The target is a cupin type-1 domain-containing protein from Orbiliaceae, possibly a single domain of it.

Target sequence: MSLALITLAPCGILPAHIHPRAANYVLSTKGSTRTYFYEENGAKMIENILTPNTMTIFPQAVLHTMFNEGCTEATLVSALSSEDPGTLTFANSLFELPIDLVSTTFGGDISSFRSRVPNLASNAIAGTRDCLARCRK

Starting minibinder: GKSPDELMKEIVDKALKKSGIIFKMPDDPESQRRFWRLVAKYVEKSKESGEDPDVLMRKLLLEHLKNGLLRIIQ

All structures and effects described here were computed, and none was confirmed by experiment.

## Design 1: position 53

The binder edit Pro53→Val was expected to reduce affinity relative to the starting sequence, the first parent. Proline, at the beginning of helix 3, had rested against target Ser81 and Ser82. With valine, the binder could not be placed reliably, so the new contacts were unknown.

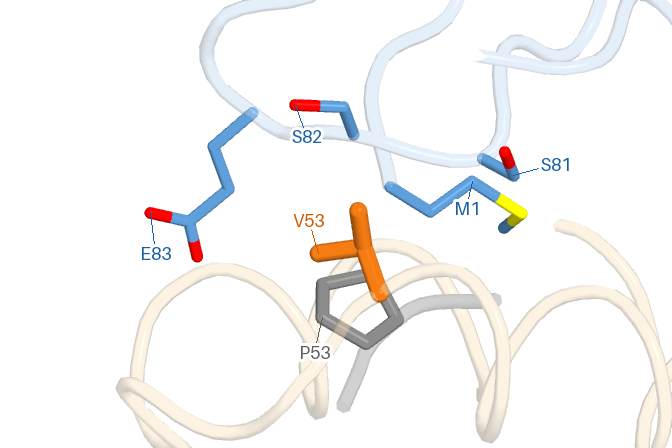
Pro53→Val near target Ser81 and Ser82, with the old side chain in gray, the new one in orange and target residues in blue. The close-ups each come from a single predicted structure, whose polar contacts are dashed; the text counts only contacts that most of the models share.

## Design 2: position 16

Leu16→Phe was expected to enhance affinity, and this design became the parent. In helix 1, leucine had lain against target Ile57, whereas phenylalanine reached target Ala23 as well. Binder Met57 also gained contact with Ala23. The larger ring probably covered this nonpolar patch more fully.

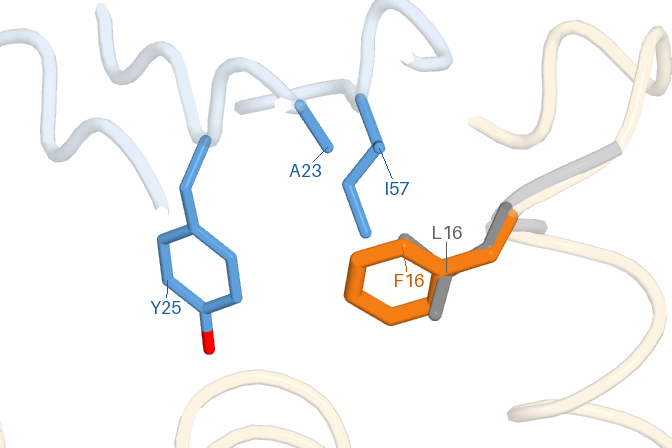
Leu16→Phe beside target Ala23, Tyr25 and Ile57.

## Design 3: position 23

With Phe23→Gln, affinity was expected to fall sharply. Phenylalanine, in strand 1, had formed a backbone hydrogen bond with target Met55 while also nestling against that residue. The variant had no dependable binding position. Glutamine has the same backbone groups, so the loss of the nonpolar ring was the likelier cause.

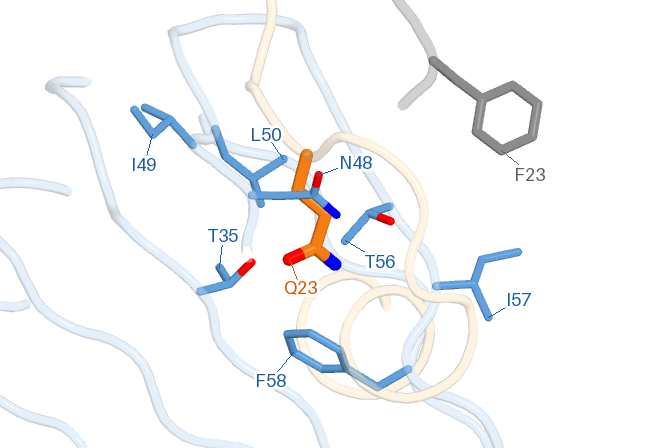
Phe23→Gln laid onto the parent's pose, near target Asn48, Leu50, Thr56 and Ile57.

## Design 4: positions 21, 47 and 57

Together, Ile21→Met, Lys47→Glu and Met57→Ile were expected to leave affinity about the same, and the parent stayed. Binder residue 21 kept its backbone hydrogen bond to target Thr56, and residue 47 still only grazed target Glu83. In helix 3, Ile57 retained target Met1, Tyr25, Ala79 and Ser81 but lost Ala23 and Leu80. Gains elsewhere, including a salt bridge from binder Lys18 to target Glu40, may have compensated.

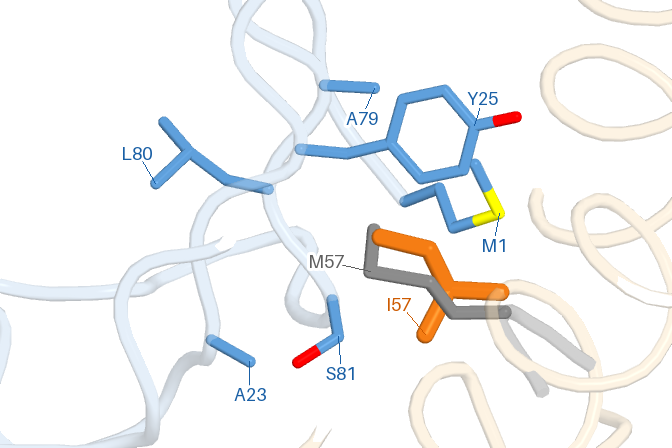
Met57→Ile among target Met1, Ala23, Tyr25, Ala79, Leu80 and Ser81.

## Design 5: position 35

Phe35→His was expected to enhance affinity and was carried forward. In helix 2, phenylalanine had pressed against target Leu27, while histidine only brushed Leu27 and Tyr25. Binder Lys18 gained a salt bridge to target Glu40 and binder Lys24 met target Thr54, although binder Leu61 left Tyr25. The benefit may have been indirect, since histidine's own contacts did not explain it.

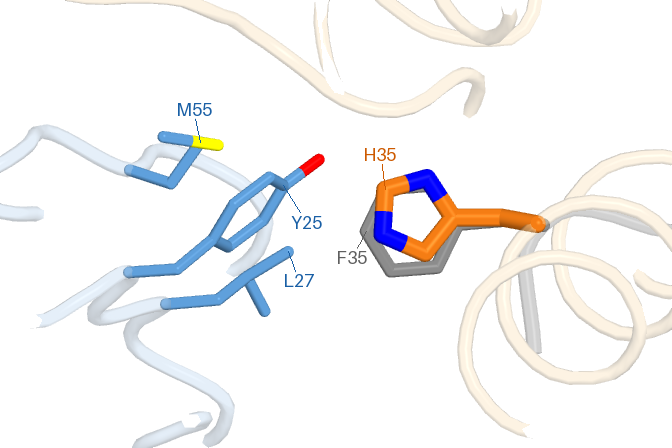
Phe35→His beside target Tyr25, Leu27 and Met55.

## Design 6: position 25

For Met25→Arg, the expectation was a large reduction in affinity. Methionine, in strand 1, had paired its backbone with target Asn53 and lain against both Asn53 and Leu27. The arginine variant's placement was too uncertain to show what replaced these contacts, and the edit was dropped.

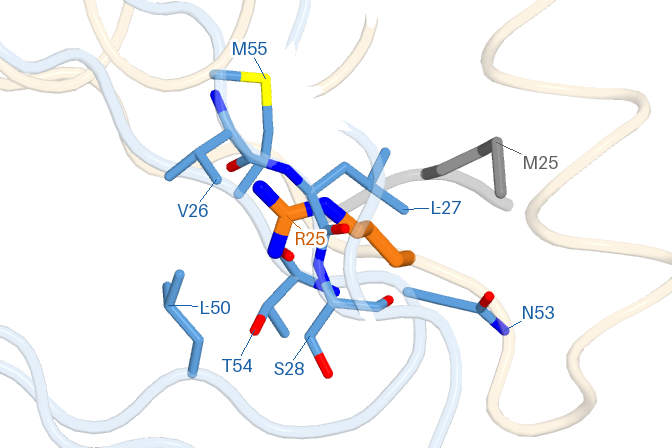
Met25→Arg laid onto the parent's pose, near target Leu27, Asn53 and Met55.

## Design 7: positions 16, 35 and 56

Phe16→Leu, His35→Phe and Leu56→Phe were jointly expected to reduce affinity greatly. Binder Leu16 lost target Ala23, Phe35 restored close contact with target Leu27, and residue 56 stayed against target Met1. The Lys18 salt bridge also vanished, as did the hydrogen bond from binder Gly20 to target Asn48. The design reversed both earlier gains, but no single edit could be blamed.

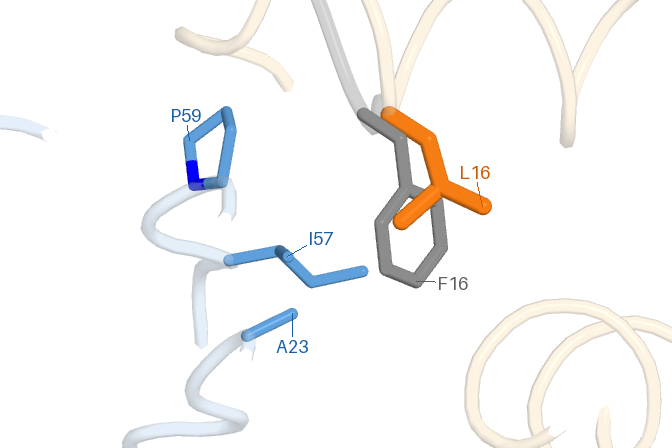
Phe16→Leu beside target Ala23, Ile57 and Pro59.

## Design 8: positions 15, 25 and 61

Combining Ala15→Arg, Met25→Leu and Leu61→Lys was expected to cut affinity severely. In the parent, Ala15 had skimmed target Ile57 and Pro59, Met25 had engaged target Leu27 and Asn53, and Leu61 had no consistent partner. No trustworthy complex emerged, leaving the effects of the added charges and the branched leucine unresolved.

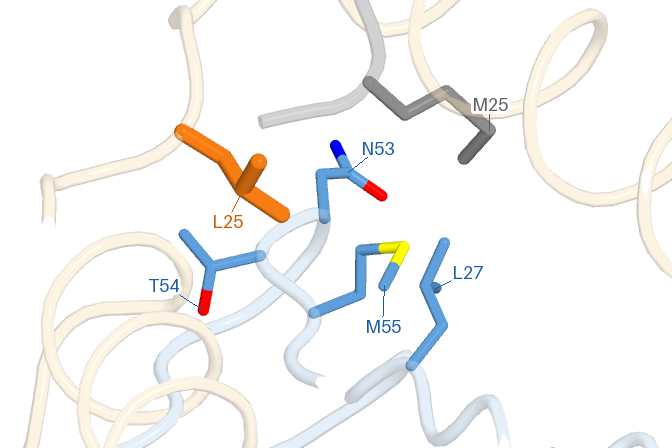
Met25→Leu laid onto the parent's pose, near target Leu27, Asn53, Thr54 and Met55.

## Design 9: position 53

Pro53→Met was expected to reduce affinity and was not kept. Methionine spread across target Ser81, Ser82 and Glu83 but lacked the backbone hydrogen bond to Ser81 seen with proline in this parent. Since valine had also fared worse, proline's rigidity at the start of the helix may have mattered more than reach.

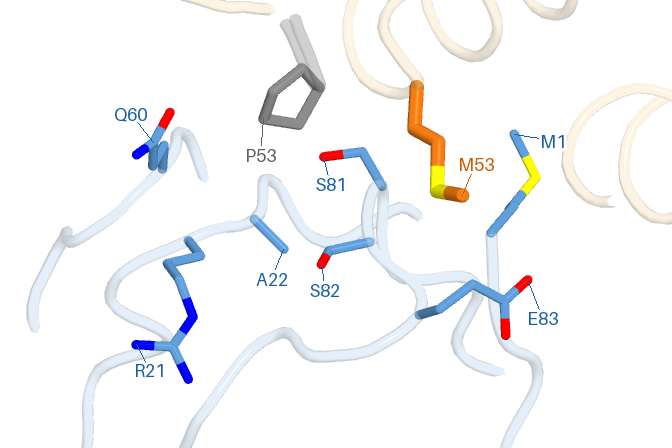
Pro53→Met near target Ser81, Ser82 and Glu83.

## Design 10: position 54

Lengthening an acidic side chain in helix 3, Asp54→Glu, was expected to enhance affinity and gave the next parent. Aspartate had made only glancing contact with target Ala23, Gln60 and Ser81, and glutamate lightly touched Gln60 and Ser81. These contacts did not explain the gain, though glutamate's greater preference for helices may have helped.

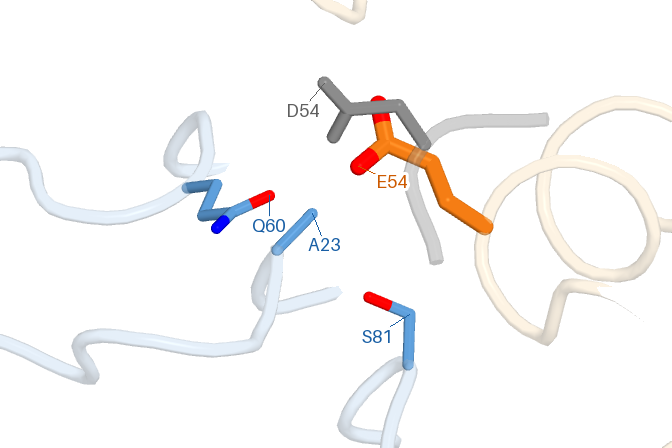
Asp54→Glu near target Ala23, Gln60 and Ser81.

## Design 11: positions 16, 22 and 25

With Phe16→Leu, Ile22→Met and Met25→Arg, affinity was expected to drop steeply. Binder Leu16 made only faint contact with target Ala23, Ile57 and Pro59. Met22 kept target Asn48 but gave up isoleucine's contacts with Leu50 and Thr56. Arg25 added a hydrogen bond to target Asn53 but left Leu27, as did binder His35. Nonpolar contact thus thinned at several sites, any of which could have contributed.

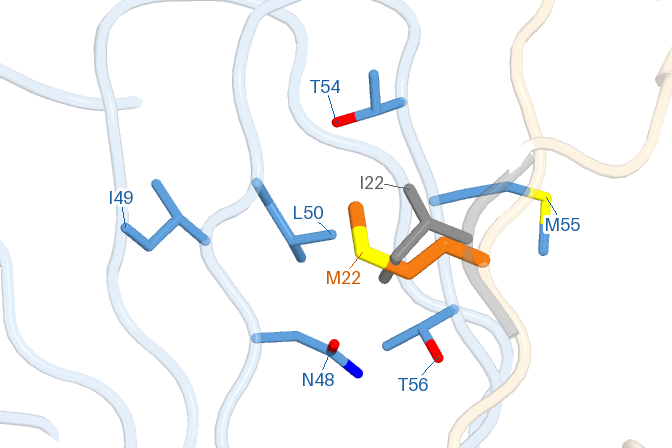
Ile22→Met near target Asn48, Leu50 and Thr56.

## Design 12: position 25

Met25→Arg, made alone in the parent carrying Glu54, was again expected to reduce affinity greatly. Methionine had engaged target Leu27 and Asn53, but the variant could not be positioned with confidence. As in design 6, arginine was poorly tolerated in a binder that carried His35.

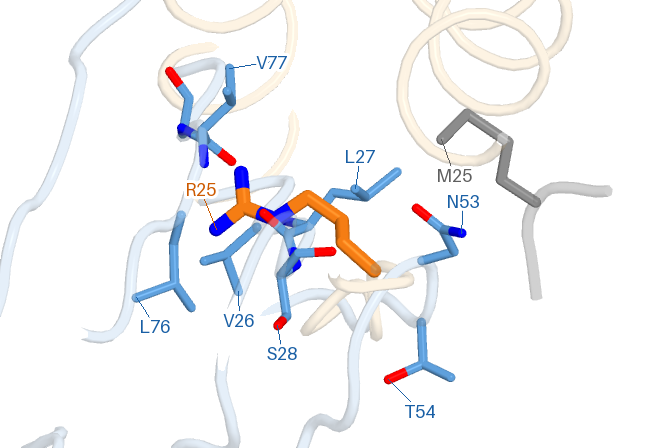
Met25→Arg laid onto the parent's pose, near target Leu27, Asn53 and Val77.

## Design 13: positions 16, 36 and 60

Phe16→Leu, Trp36→Phe and Leu60→Ile together brought a large expected loss of affinity. All altered nonpolar contacts: binder Phe16 with target Ala23 and Ile57, Trp36 with target Leu27 and Val77, and Leu60 with target Tyr25. The smaller or reshaped side chains may have covered these surfaces less well, but the modelled complex was too uncertain to tell.

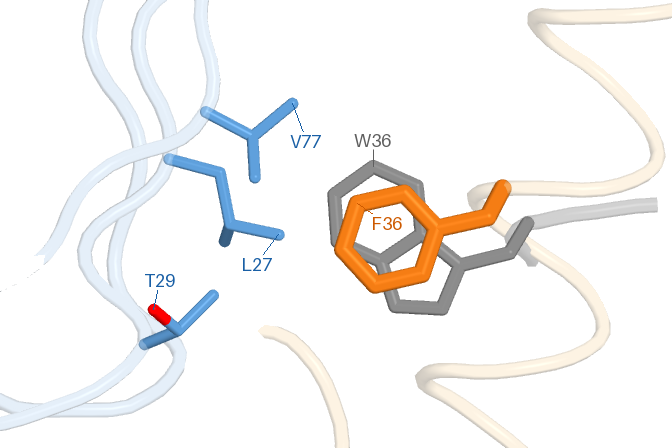
Trp36→Phe near target Leu27, Thr29 and Val77.

## Design 14: position 16

On its own, Phe16→Leu was expected to reduce affinity sharply. Leucine lost target Ala23 and only grazed Ile57 and Pro59. Despite some new contacts elsewhere, binder Lys18 lost its salt bridge, in this parent to target Glu39, and binder His35 and Met57 parted from target Leu27 and Ala79, respectively. Mirroring design 2, this suggested that the ring helped seat the wider interface.

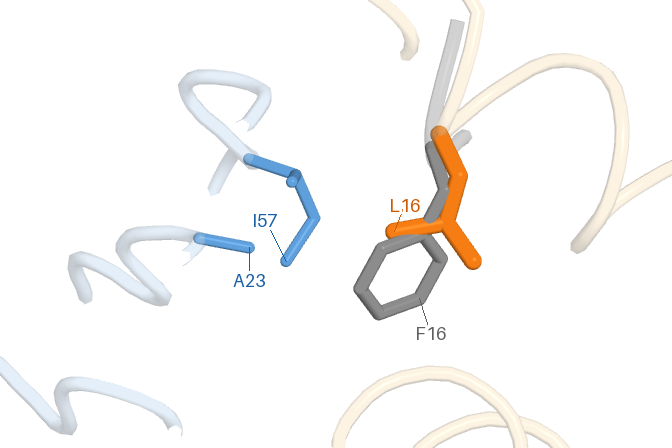
Phe16→Leu beside target Ala23 and Ile57.

## Design 15: position 23

A steep decline in affinity was expected from Phe23→His. Phenylalanine had lain against target Met55, and with histidine no reliable arrangement was found. Given the similar result with glutamine, the site appeared to need a hydrophobic side chain, for which a smaller, polar ring was no substitute.

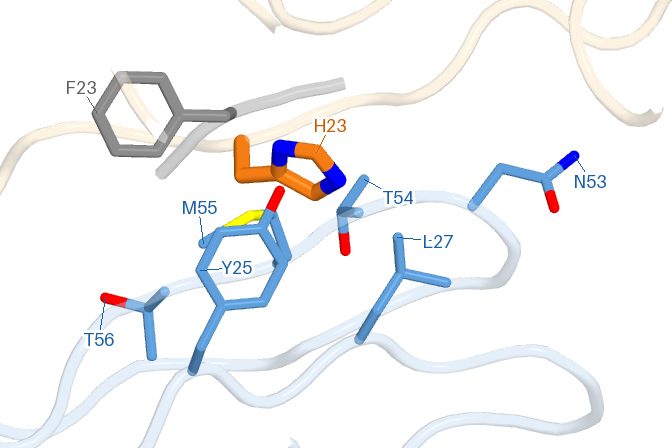
Phe23→His laid onto the parent's pose, near target Tyr25, Leu27 and Met55.

## Design 16: positions 27, 36 and 54

The combination of Asp27→His, Trp36→Leu and Glu54→Asn was expected to reduce affinity substantially. Binder His27 lost aspartate's hydrogen bond to target Asn53, and Leu36 kept target Val77 but no longer reached Leu27. New hydrogen bonds, from binder Asn54 to target Ser81 and from binder Gln32 to target Asn53, apparently did not compensate. The individual edits could not be separated.

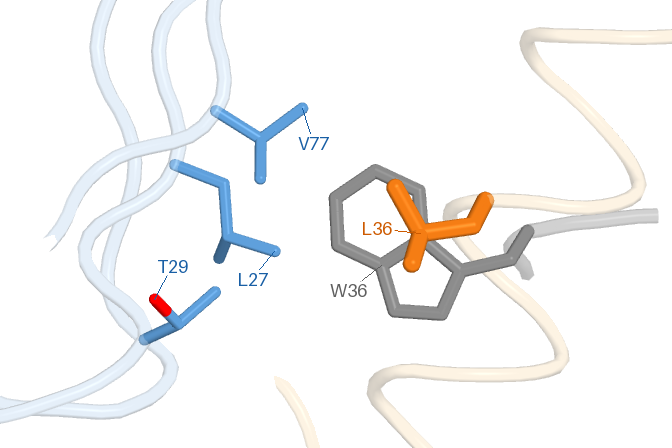
Trp36→Leu near target Leu27, Thr29 and Val77.

## Design 17: position 25

Met25→Phe was expected to reduce affinity by a wide margin. Phenylalanine preserved the backbone pairing with target Asn53, stayed against Leu27 and added Met55. Other contacts shifted, with binder Lys18, Val43 and Ile73 losing target Glu39, Met1 and Thr54, respectively. The rigid ring may have fitted locally at the expense of the binder's overall seating.

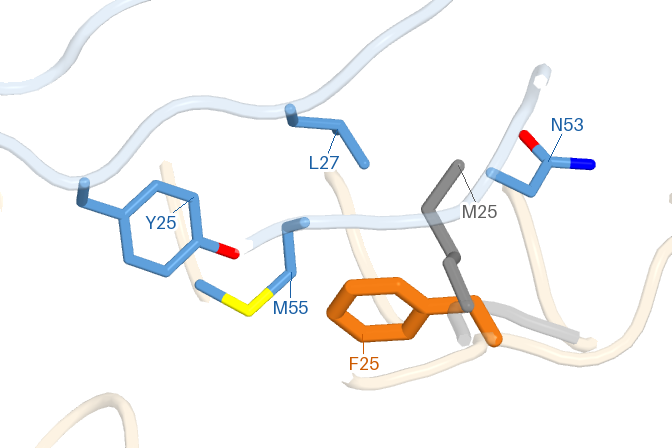
Met25→Phe among target Tyr25, Leu27, Asn53 and Met55.

## Design 18: positions 13, 25 and 35

Asp13→Glu, Met25→Arg and His35→Phe together were expected to enhance affinity, and all were carried forward. Binder residue 13 had no lasting target contact before or after. Arg25 left target Leu27 but kept the backbone pairing with Asn53 and added another hydrogen bond to it, while Phe35 lay against Leu27. Binder Lys24 and Glu54 gained hydrogen bonds to the backbones of target Pro52 and Ala23, respectively, although the Lys18 salt bridge was lost.

Arginine alone had fared much worse in this same parent, so its effect depended on the accompanying edits. Phenylalanine may have covered Leu27 better than histidine once methionine was gone, but no variant separated its role from that of Glu13.

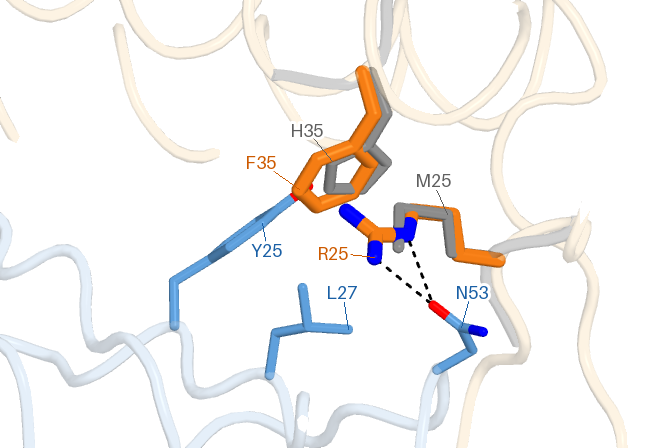
Met25→Arg and His35→Phe near target Tyr25, Leu27 and Asn53.

## Design 19: positions 15, 20 and 53

With Ala15→Leu, Gly20→Ile and Pro53→Lys, a large fall in affinity was expected. In the parent, Ala15 had brushed target Ile57, Gly20 had hydrogen-bonded through its backbone to target Asn48, and Pro53 had rested on target Ser81. The variant's placement was unreliable. Replacing glycine and proline may have disturbed the backbone's shape, though the cause remained open.

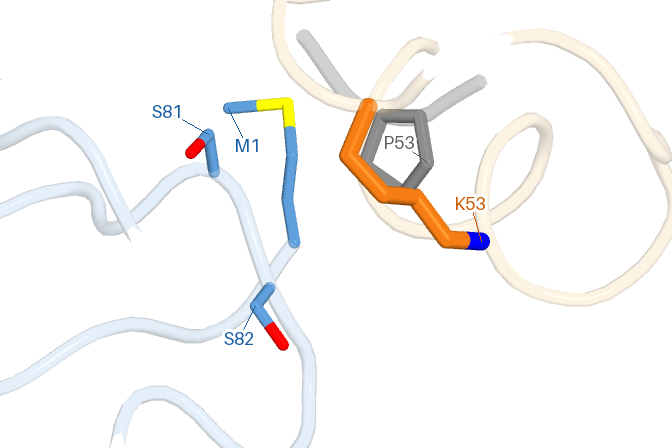
Pro53→Lys near target Met1, Ser81 and Ser82.

## What the predictions favor

Design 18 was the best overall, with a confidently modelled interface and far higher expected affinity than the start. Its net edits were Asp13→Glu, Leu16→Phe, Met25→Arg and Asp54→Glu.

Final sequence: GKSPDELMKEIVEKAFKKSGIIFKRPDDPESQRRFWRLVAKYVEKSKESGEDPEVLMRKLLLEHLKNGLLRIIQ

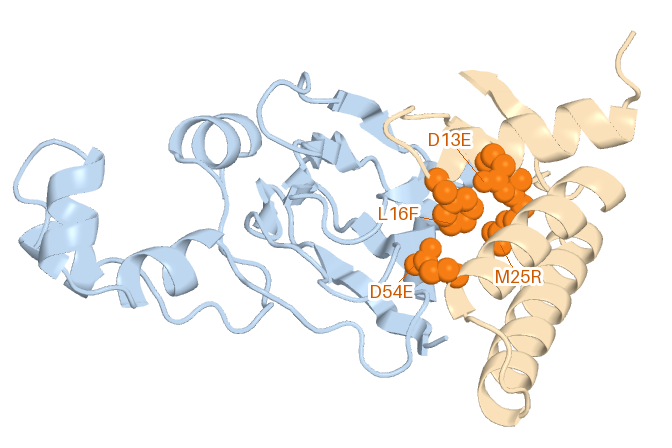
The final complex, with the target in pale blue, the binder in pale orange and side chains that differ from the start as orange spheres.

The predictions favor a binder whose strand 1 pairs, through the backbones of residues 23 and 25, with target Met55 and Asn53. Around this pairing they favor large hydrophobic side chains, most clearly Phe16 on target Ala23 and Ile57, and Phe23 on target Met55. Binder Phe35 and Trp36 covered target Leu27, and binder Met57 spanned target Met1, Ala23, Tyr25 and Ala79 to Ser81, though these residues' individual importance was less certain.

Near target Ser81, the predictions favor proline at binder position 53 and glutamate at 54. Position 25 depends on context: methionine suited the binders with His35, while arginine, hydrogen-bonded to target Asn53, was favored only alongside Phe35 and Glu13.

The edits to avoid are a return to leucine at 16, polar residues at 23, phenylalanine at 25 in the setting tested, and replacement of Pro53. Shrinking Trp36 or replacing Gly20 also calls for caution, although both were tried only in combination.